# Mutating a minibinder against a DUF3617 family protein

The binder covered a surface built largely of β-strands on its target, a DUF3617 family protein from Phenylobacterium. Aliphatic and aromatic side chains lay there among polar ones, bordered by loops.

Target sequence: MAAVLAPVAARADAVPLPGYWELSNTTTMVLSARTAERKCFTAADILKVLEGPSNRHYQCAYPKRVVGNGHIELAGTCVTKHGQVAEITAVGDYGPSAFRLQAKLRTRIGGVLLTGAASTQARRLGDTCPVSLQP

Starting binder, 64 residues: NSLEELLEEVKSKYKNGFISSEEEFKEFLEEVKELAKEKGVSEELEEKFLDILEFFFYFPRGND

In silico complex, binder last:
Amino acid sequence: MAAVLAPVAARADAVPLPGYWELSNTTTMVLSARTAERKCFTAADILKVLEGPSNRHYQCAYPKRVVGNGHIELAGTCVTKHGQVAEITAVGDYGPSAFRLQAKLRTRIGGVLLTGAASTQARRLGDTCPVSLQP
Amino acid sequence: NSLEELLEEVKSKYKNGFISSEEEFKEFLEEVKELAKEKGVSEELEEKFLDILEFFFYFPRGND
């Protein structure tokens, strides 16, 4: 039997699913950092992932943001709590059970240029999070 | 200038190492604070440099 039927997943954007995820992070600038963490993503958390990296330690805006068809591109700036500005460009891919983002970061402090790279590779482990990670 | 000297010393000390935990990162930040004072980096530049190190460490991890 030839498989003449169209793929079942022919609908629109297949964004990451909420649930239990493992993230592997790498950062390189002055030194290298490699960390791994487990997170429980709600649907709201997934929307934040697609908006681009942001957290309470810095504020970001990404006026260049293209998201769709499993692809994400970002360009913008982040501001730290003492007003330092970093320029960000990033590209990535996503699907229901995986996403990755590769970013380049650039800032200047006192006339000194600092550049770096950051990446995340994430995979979904399941629907149910450990109780310690549940909201 | 003293920020450039700080940057070179930090790079030299951590040339072949990497940070694998938040605890190690916090210890690293404390060492950078001490080096900044030794090199005569102003409090303003020190604050901005520490902010950027923290930003780079937490950036890919998203919100806590």

All structures were modelled, and their consequences for binding were computed rather than measured.

## Round 1: Ser21 to Gln, Asp51 to Leu, Phe57 to Trp

In the binder's third helix, Asp51 hydrogen-bonded to target Thr80 and His82, and Phe57 lay against target Ala33 and Thr35. Loop residue Ser21 grazed target Thr35. After the mutations, the binder was predicted to hold on about as tightly as the starting design, which remained the baseline.

Leu51 touched target His82 without hydrogen bonds, Trp57 kept the same partners, and Gln21 had no steady contact. Either those bonds mattered little or their loss was offset.

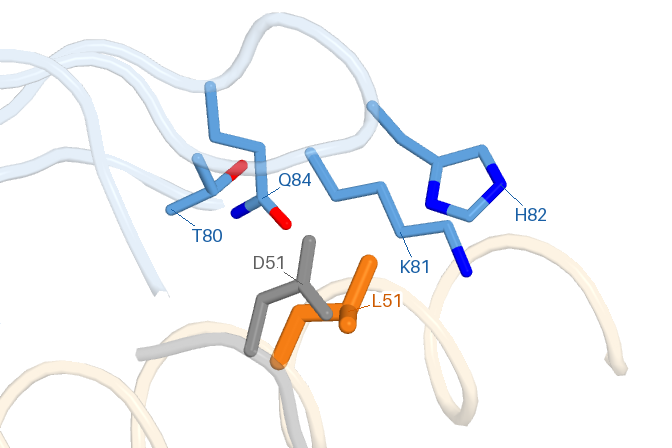
Asp51 (gray) to Leu (orange), with target Thr80, Lys81, His82 and Gln84 in blue. The close-ups each come from a single predicted structure, whose polar contacts are dashed; the description keeps to bonds found in a majority of the models.

## Round 2: Glu54 to Arg

Glu54, in the binder's third helix, scarcely reached target Lys81. Arginine here left predicted binding as it was. It found no lasting partner, which may explain why reversing the charge mattered so little. The baseline stood.

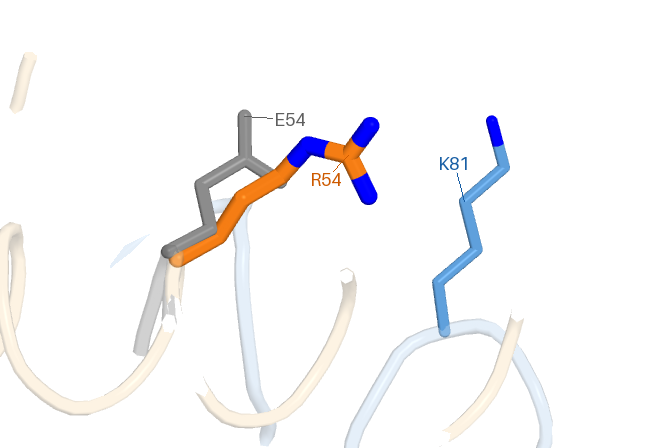
Glu54 to Arg, near target Lys81.

## Round 3: Leu7 to Arg, Ser21 to Gly, Lys48 to Asn

Leu7, in the binder's first helix, touched target Val30 and Leu114. Ser21 grazed target Thr35, and third-helix Lys48 met target Gln84 and Ile109. With all three replaced, computed binding held, and the baseline stayed.

Arg7 lay along target Val112 and Leu114 and hydrogen-bonded to the neighboring Leu113 backbone, its aliphatic stem perhaps standing in for leucine. Asn48 retained target Ile109, and Gly21 remained marginal.

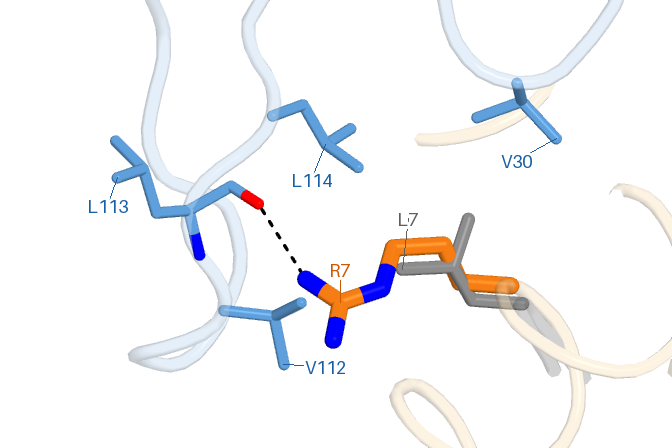
Leu7 to Arg, with target Val30, Val112, Leu113 and Leu114.

## Round 4: Asn1 to Thr

The binder was changed at its terminal Asn1, which brushed target Gly110 and Val112. No net effect followed in the prediction. Threonine only skimmed target Val112, probably too peripheral to matter, and was not kept.

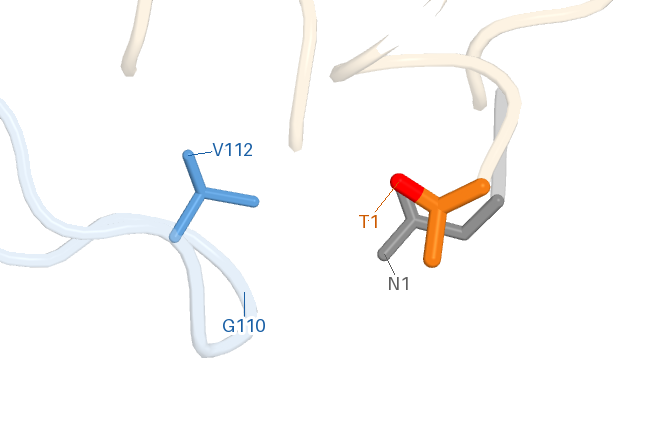
Asn1 to Thr, near target Gly110 and Val112.

## Round 5: Phe18 to Gln

Phe18, in a binder loop, rested on target Ser32 and Arg34. Taken alone, glutamine appeared neutral in the model and was not retained. It lay against target Ala33 and Arg34, suggesting that this strand did not require an aromatic partner here.

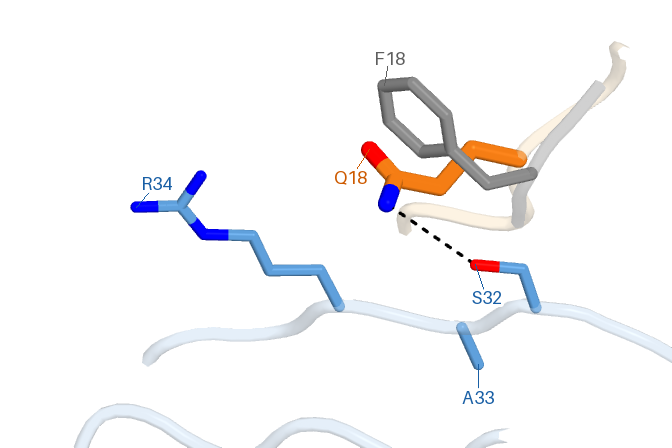
Phe18 to Gln, beside target Ser32, Ala33 and Arg34.

## Round 6: Glu47 to Gln, Phe56 to Met, Pro60 to Phe

In the binder's third helix, Glu47 touched target His82, while Phe56 covered a patch including target Thr27, Met29 and Leu105. Pro60, in the binder's tail, met target Asn25 and Ala118, its backbone bonding to target Thr120. The prediction was for better binding, and this became the baseline.

Phe60 spread across target Pro53, Leu101 and Ala118 through Thr120. Met56 kept target Met29 and Leu105, and Gln47 its histidine contact. Burying the new ring plausibly helped, although no mutation was tested alone.

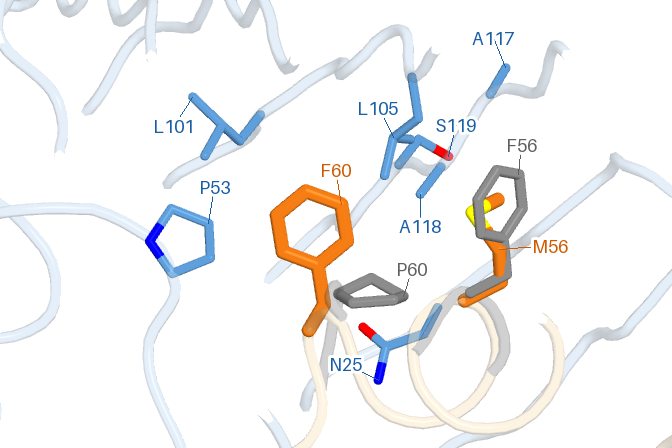
Pro60 to Phe and Phe56 to Met, with target Asn25, Pro53, Leu101, Leu105 and Ala118.

## Round 7: Phe55 to Met, Gly62 to Tyr, Asp64 to Ala

Binder Phe55, in the third helix, sat among target residues including Tyr58, Ile88 and Leu105. In the tail, the Gly62 backbone bonded to target Glu37, and Asp64 formed a salt bridge with target Arg56. The mutated binder was predicted to grip more tightly and became the baseline.

Tyr62 reached a hydrophobic cluster of target Leu23, Phe41, Val49 and Phe99. Met55 covered less than phenylalanine had, and Ala64 gave up the salt bridge to touch target Asn55. Occupying the cluster seemed the likeliest benefit, but the contributions could not be separated.

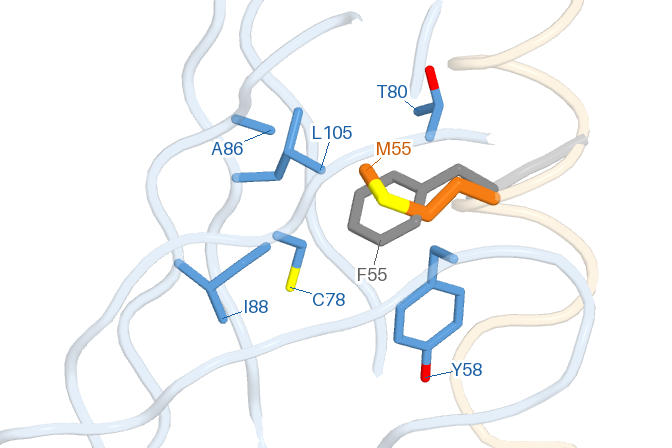
Phe55 to Met, among target Tyr58, Thr80, Ile88 and Leu105.

## Round 8: Glu54 to Gln

Binder Glu54 now hydrogen-bonded to target His57 and paired with target Lys81. Glutamine left expected binding unchanged and was not adopted. Both interactions disappeared, so they may have barely repaid the cost of shedding water.

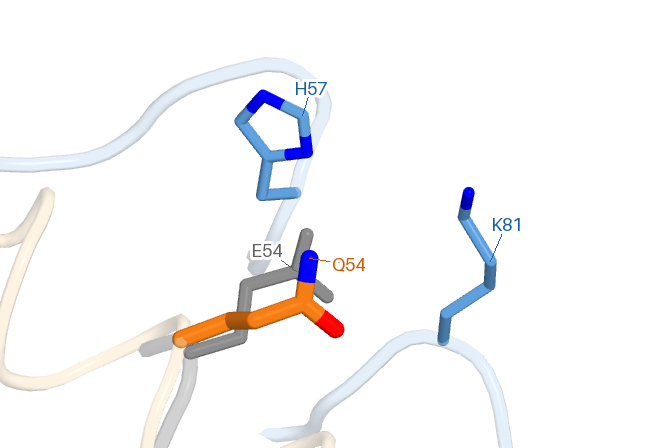
Glu54 to Gln, near target His57 and Lys81.

## Round 9: Phe18 to Leu, Ile19 to Val, Tyr62 to Trp

Binder Phe18 lay on target Ser32 and Arg34, whose backbone paired with that of binder Ile19. Tyr62 occupied its hydrophobic cluster. Modelled binding held through these mutations, leaving the baseline in place.

Leu18 touched target Ser32 and Ala33, and Val19 preserved the pairing. Trp62 additionally reached target Pro53 and Leu101, but its wider coverage brought no evident benefit in this combination.

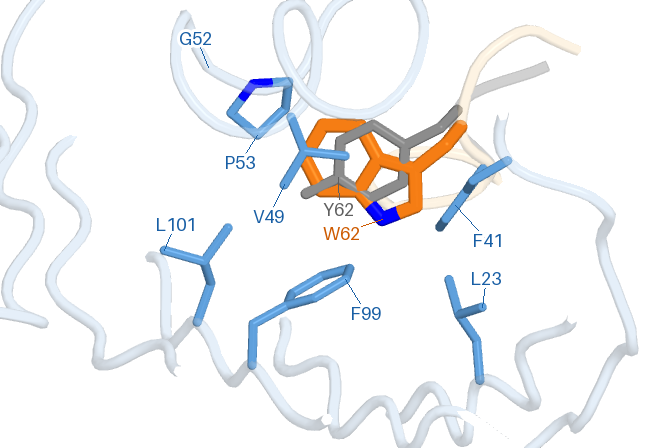
Tyr62 to Trp, among target Leu23, Phe41, Val49, Pro53, Phe99 and Leu101.

## Round 10: Asp51 to Val, Leu53 to Phe, Arg61 to Pro

The binder was changed at Asp51, bonded to target Thr80 and His82; at third-helix Leu53, resting on target Val30; and at tail residue Arg61, paired with target Glu37. What followed was a predicted impairment, and the mutations were dropped.

Val51 lost the hydrogen bonds and Pro61 the salt bridge, while Phe53 touched target Val30 and Leu31. Lost polar contacts, a stiffer tail or the ring's bulk could each have contributed.

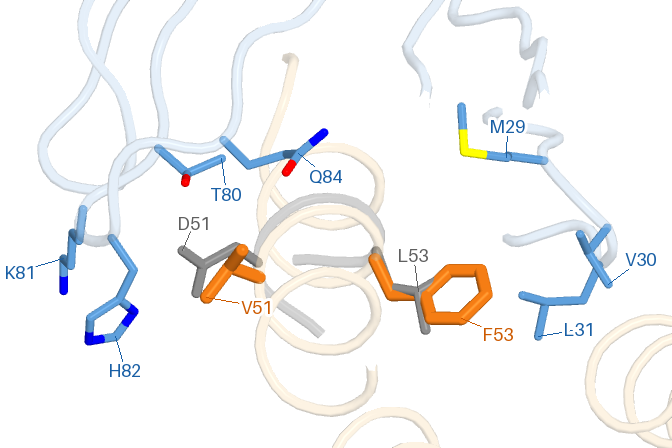
Asp51 to Val and Leu53 to Phe, with target Val30, Leu31, Thr80 and His82.

## Round 11: Leu3 to Glu

Leu3, in the binder's first helix, leaned on target Ile109 and Val112. By itself, glutamate appeared neutral for computed binding and was not kept. It retained target Val112 and bonded to the backbone of target Gly111, possibly compensating for lost nonpolar contact.

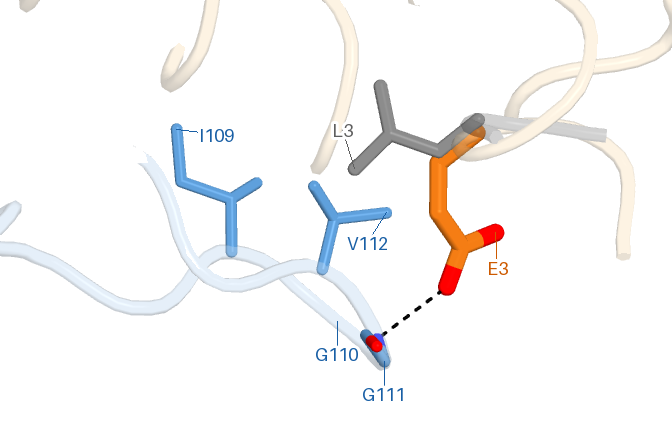
Leu3 to Glu, beside target Ile109, Gly111 and Val112.

## Round 12: Leu53 to Met

Binder Leu53 rested on target Val30. Methionine was predicted to bind better and entered the baseline. It reached target Met29 as well as Val30, suggesting that a flexible, unbranched chain followed this loop more closely.

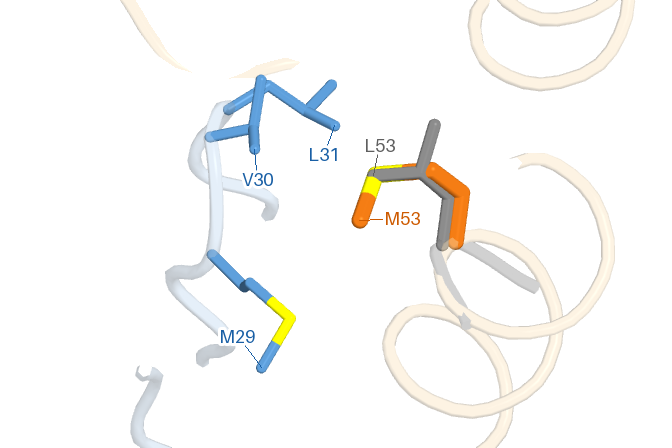
Leu53 to Met, against target Met29, Val30 and Leu31.

## Round 13: Leu3 to Met, Ser20 to Lys, Lys48 to Asn

Binder Leu3 touched target Ile109 and Val112, loop residue Ser20 skimmed target Arg34 and Thr35, and Lys48 met target Gln84 and Ile109. Afterward, the modelled grip was about as tight as that of the baseline, which stayed.

All three kept their neighbors, perhaps explaining the tie, although Asn48 added a hydrogen bond to target Gln84.

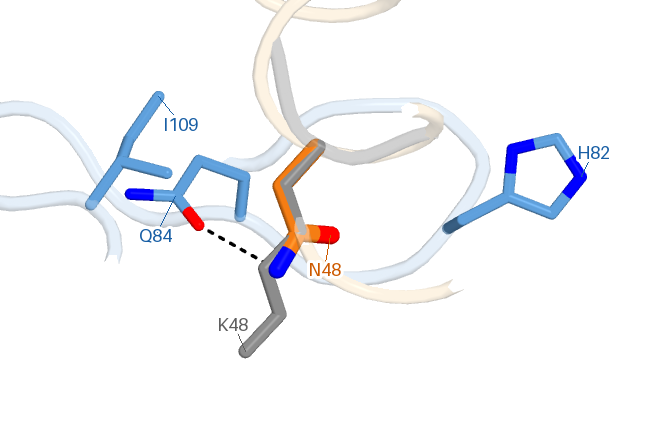
Lys48 to Asn, with target His82, Gln84 and Ile109.

## Round 14: Leu3 to Ile, Phe28 to Leu, Leu45 to Ile

Binder Leu3 and third-helix Leu45 both touched target Ile109, while second-helix Phe28 met target Leu31. Together the mutations weakened predicted binding and were discarded.

Ile3 lost target Ile109, Ile45 lost target Gly110, and Leu28 kept its partner. The β-branched residues or the missing ring may have disturbed helix packing, but no single cause was isolated.

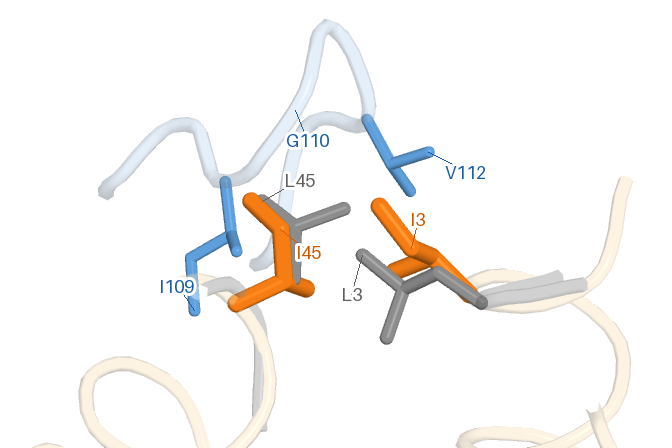
Leu3 to Ile and Leu45 to Ile, with target Ile109, Gly110 and Val112.

## Round 15: Met53 to Phe

Binder Met53 lay against target Met29 and Val30. With phenylalanine, computed binding worsened, so methionine stayed. The ring touched the same residues, leaving the result unexplained by its partners alone. A rigid side chain probably fitted less well, consistent with round 10.

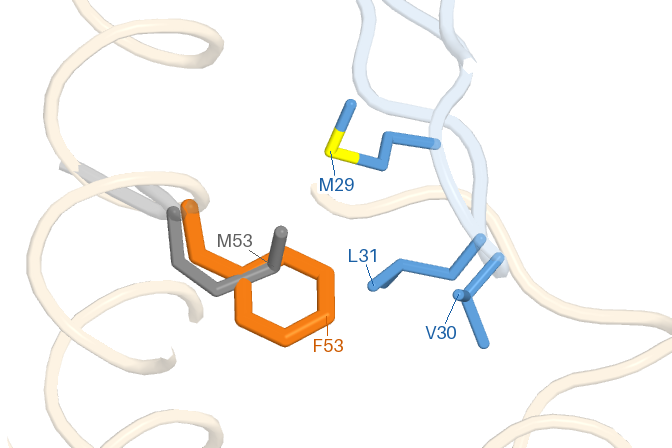
Met53 to Phe, against target Met29, Val30 and Leu31.

## Round 16: Glu4 to Ala, Ile19 to Val, Arg61 to Lys

The binder was changed at first-helix Glu4, touching target Val112; at Ile19, backbone-paired with target Ser32 and Arg34; and at Arg61, salt-bridged to target Glu37. No net effect was predicted, and the baseline stood.

Ala4 nearly lost contact, and Lys61 exchanged the salt bridge for a hydrogen bond to target Thr35. Val19 again kept the pairing, as befits a strand-favoring residue.

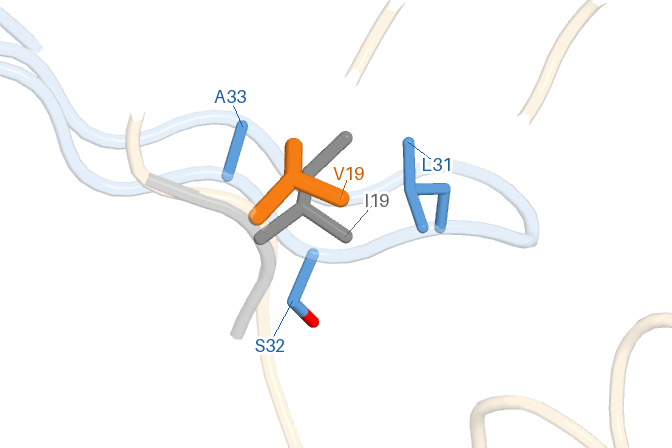
Ile19 to Val, beside target Leu31, Ser32 and Ala33.

## The resulting design

The best design emerged in round 12 and was predicted to bind far better than the start. It carried Gln47, Met53, Met55, Met56, Phe60, Tyr62 and Ala64.

Final sequence: NSLEELLEEVKSKYKNGFISSEEEFKEFLEEVKELAKEKGVSEELEQKFLDIMEMMFYFFRYNA

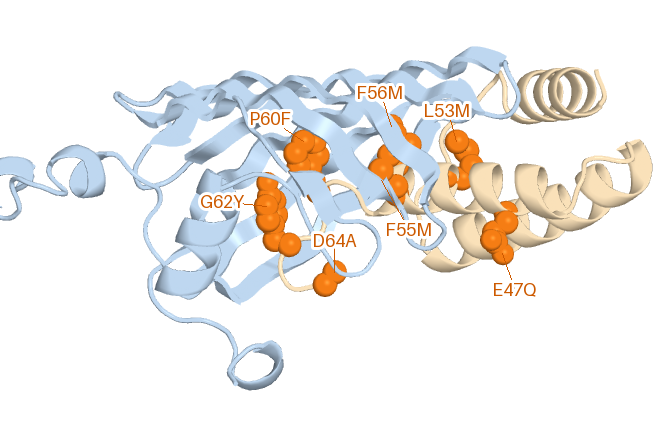
The final complex, with the target pale blue, the binder pale orange and side chains that differ from the start as orange spheres.

## What this target wants

The predictions favored a hydrophobic helix followed by an aromatic tail. Binder Phe60 reached target Pro53 and Leu101, and tyrosine or tryptophan at binder position 62 occupied the cluster around target Phe41 and Phe99, though both positions improved only alongside other mutations. Methionine was accommodated at binder positions 55 and 56, and the clearest individual preference was for methionine at 53, facing target Met29 and Val30.

Binder Phe49, Ile52 and Phe59 supplied further nonpolar contact but were never varied, while isoleucine or valine at 19 supported backbone pairing. Binder positions 1, 3, 18 and 54 tolerated polar replacements without gain. The predictions argued against phenylalanine at 53 and, only as combinations, against Val51 with Phe53 and Pro61, or Ile3 with Leu28 and Ile45.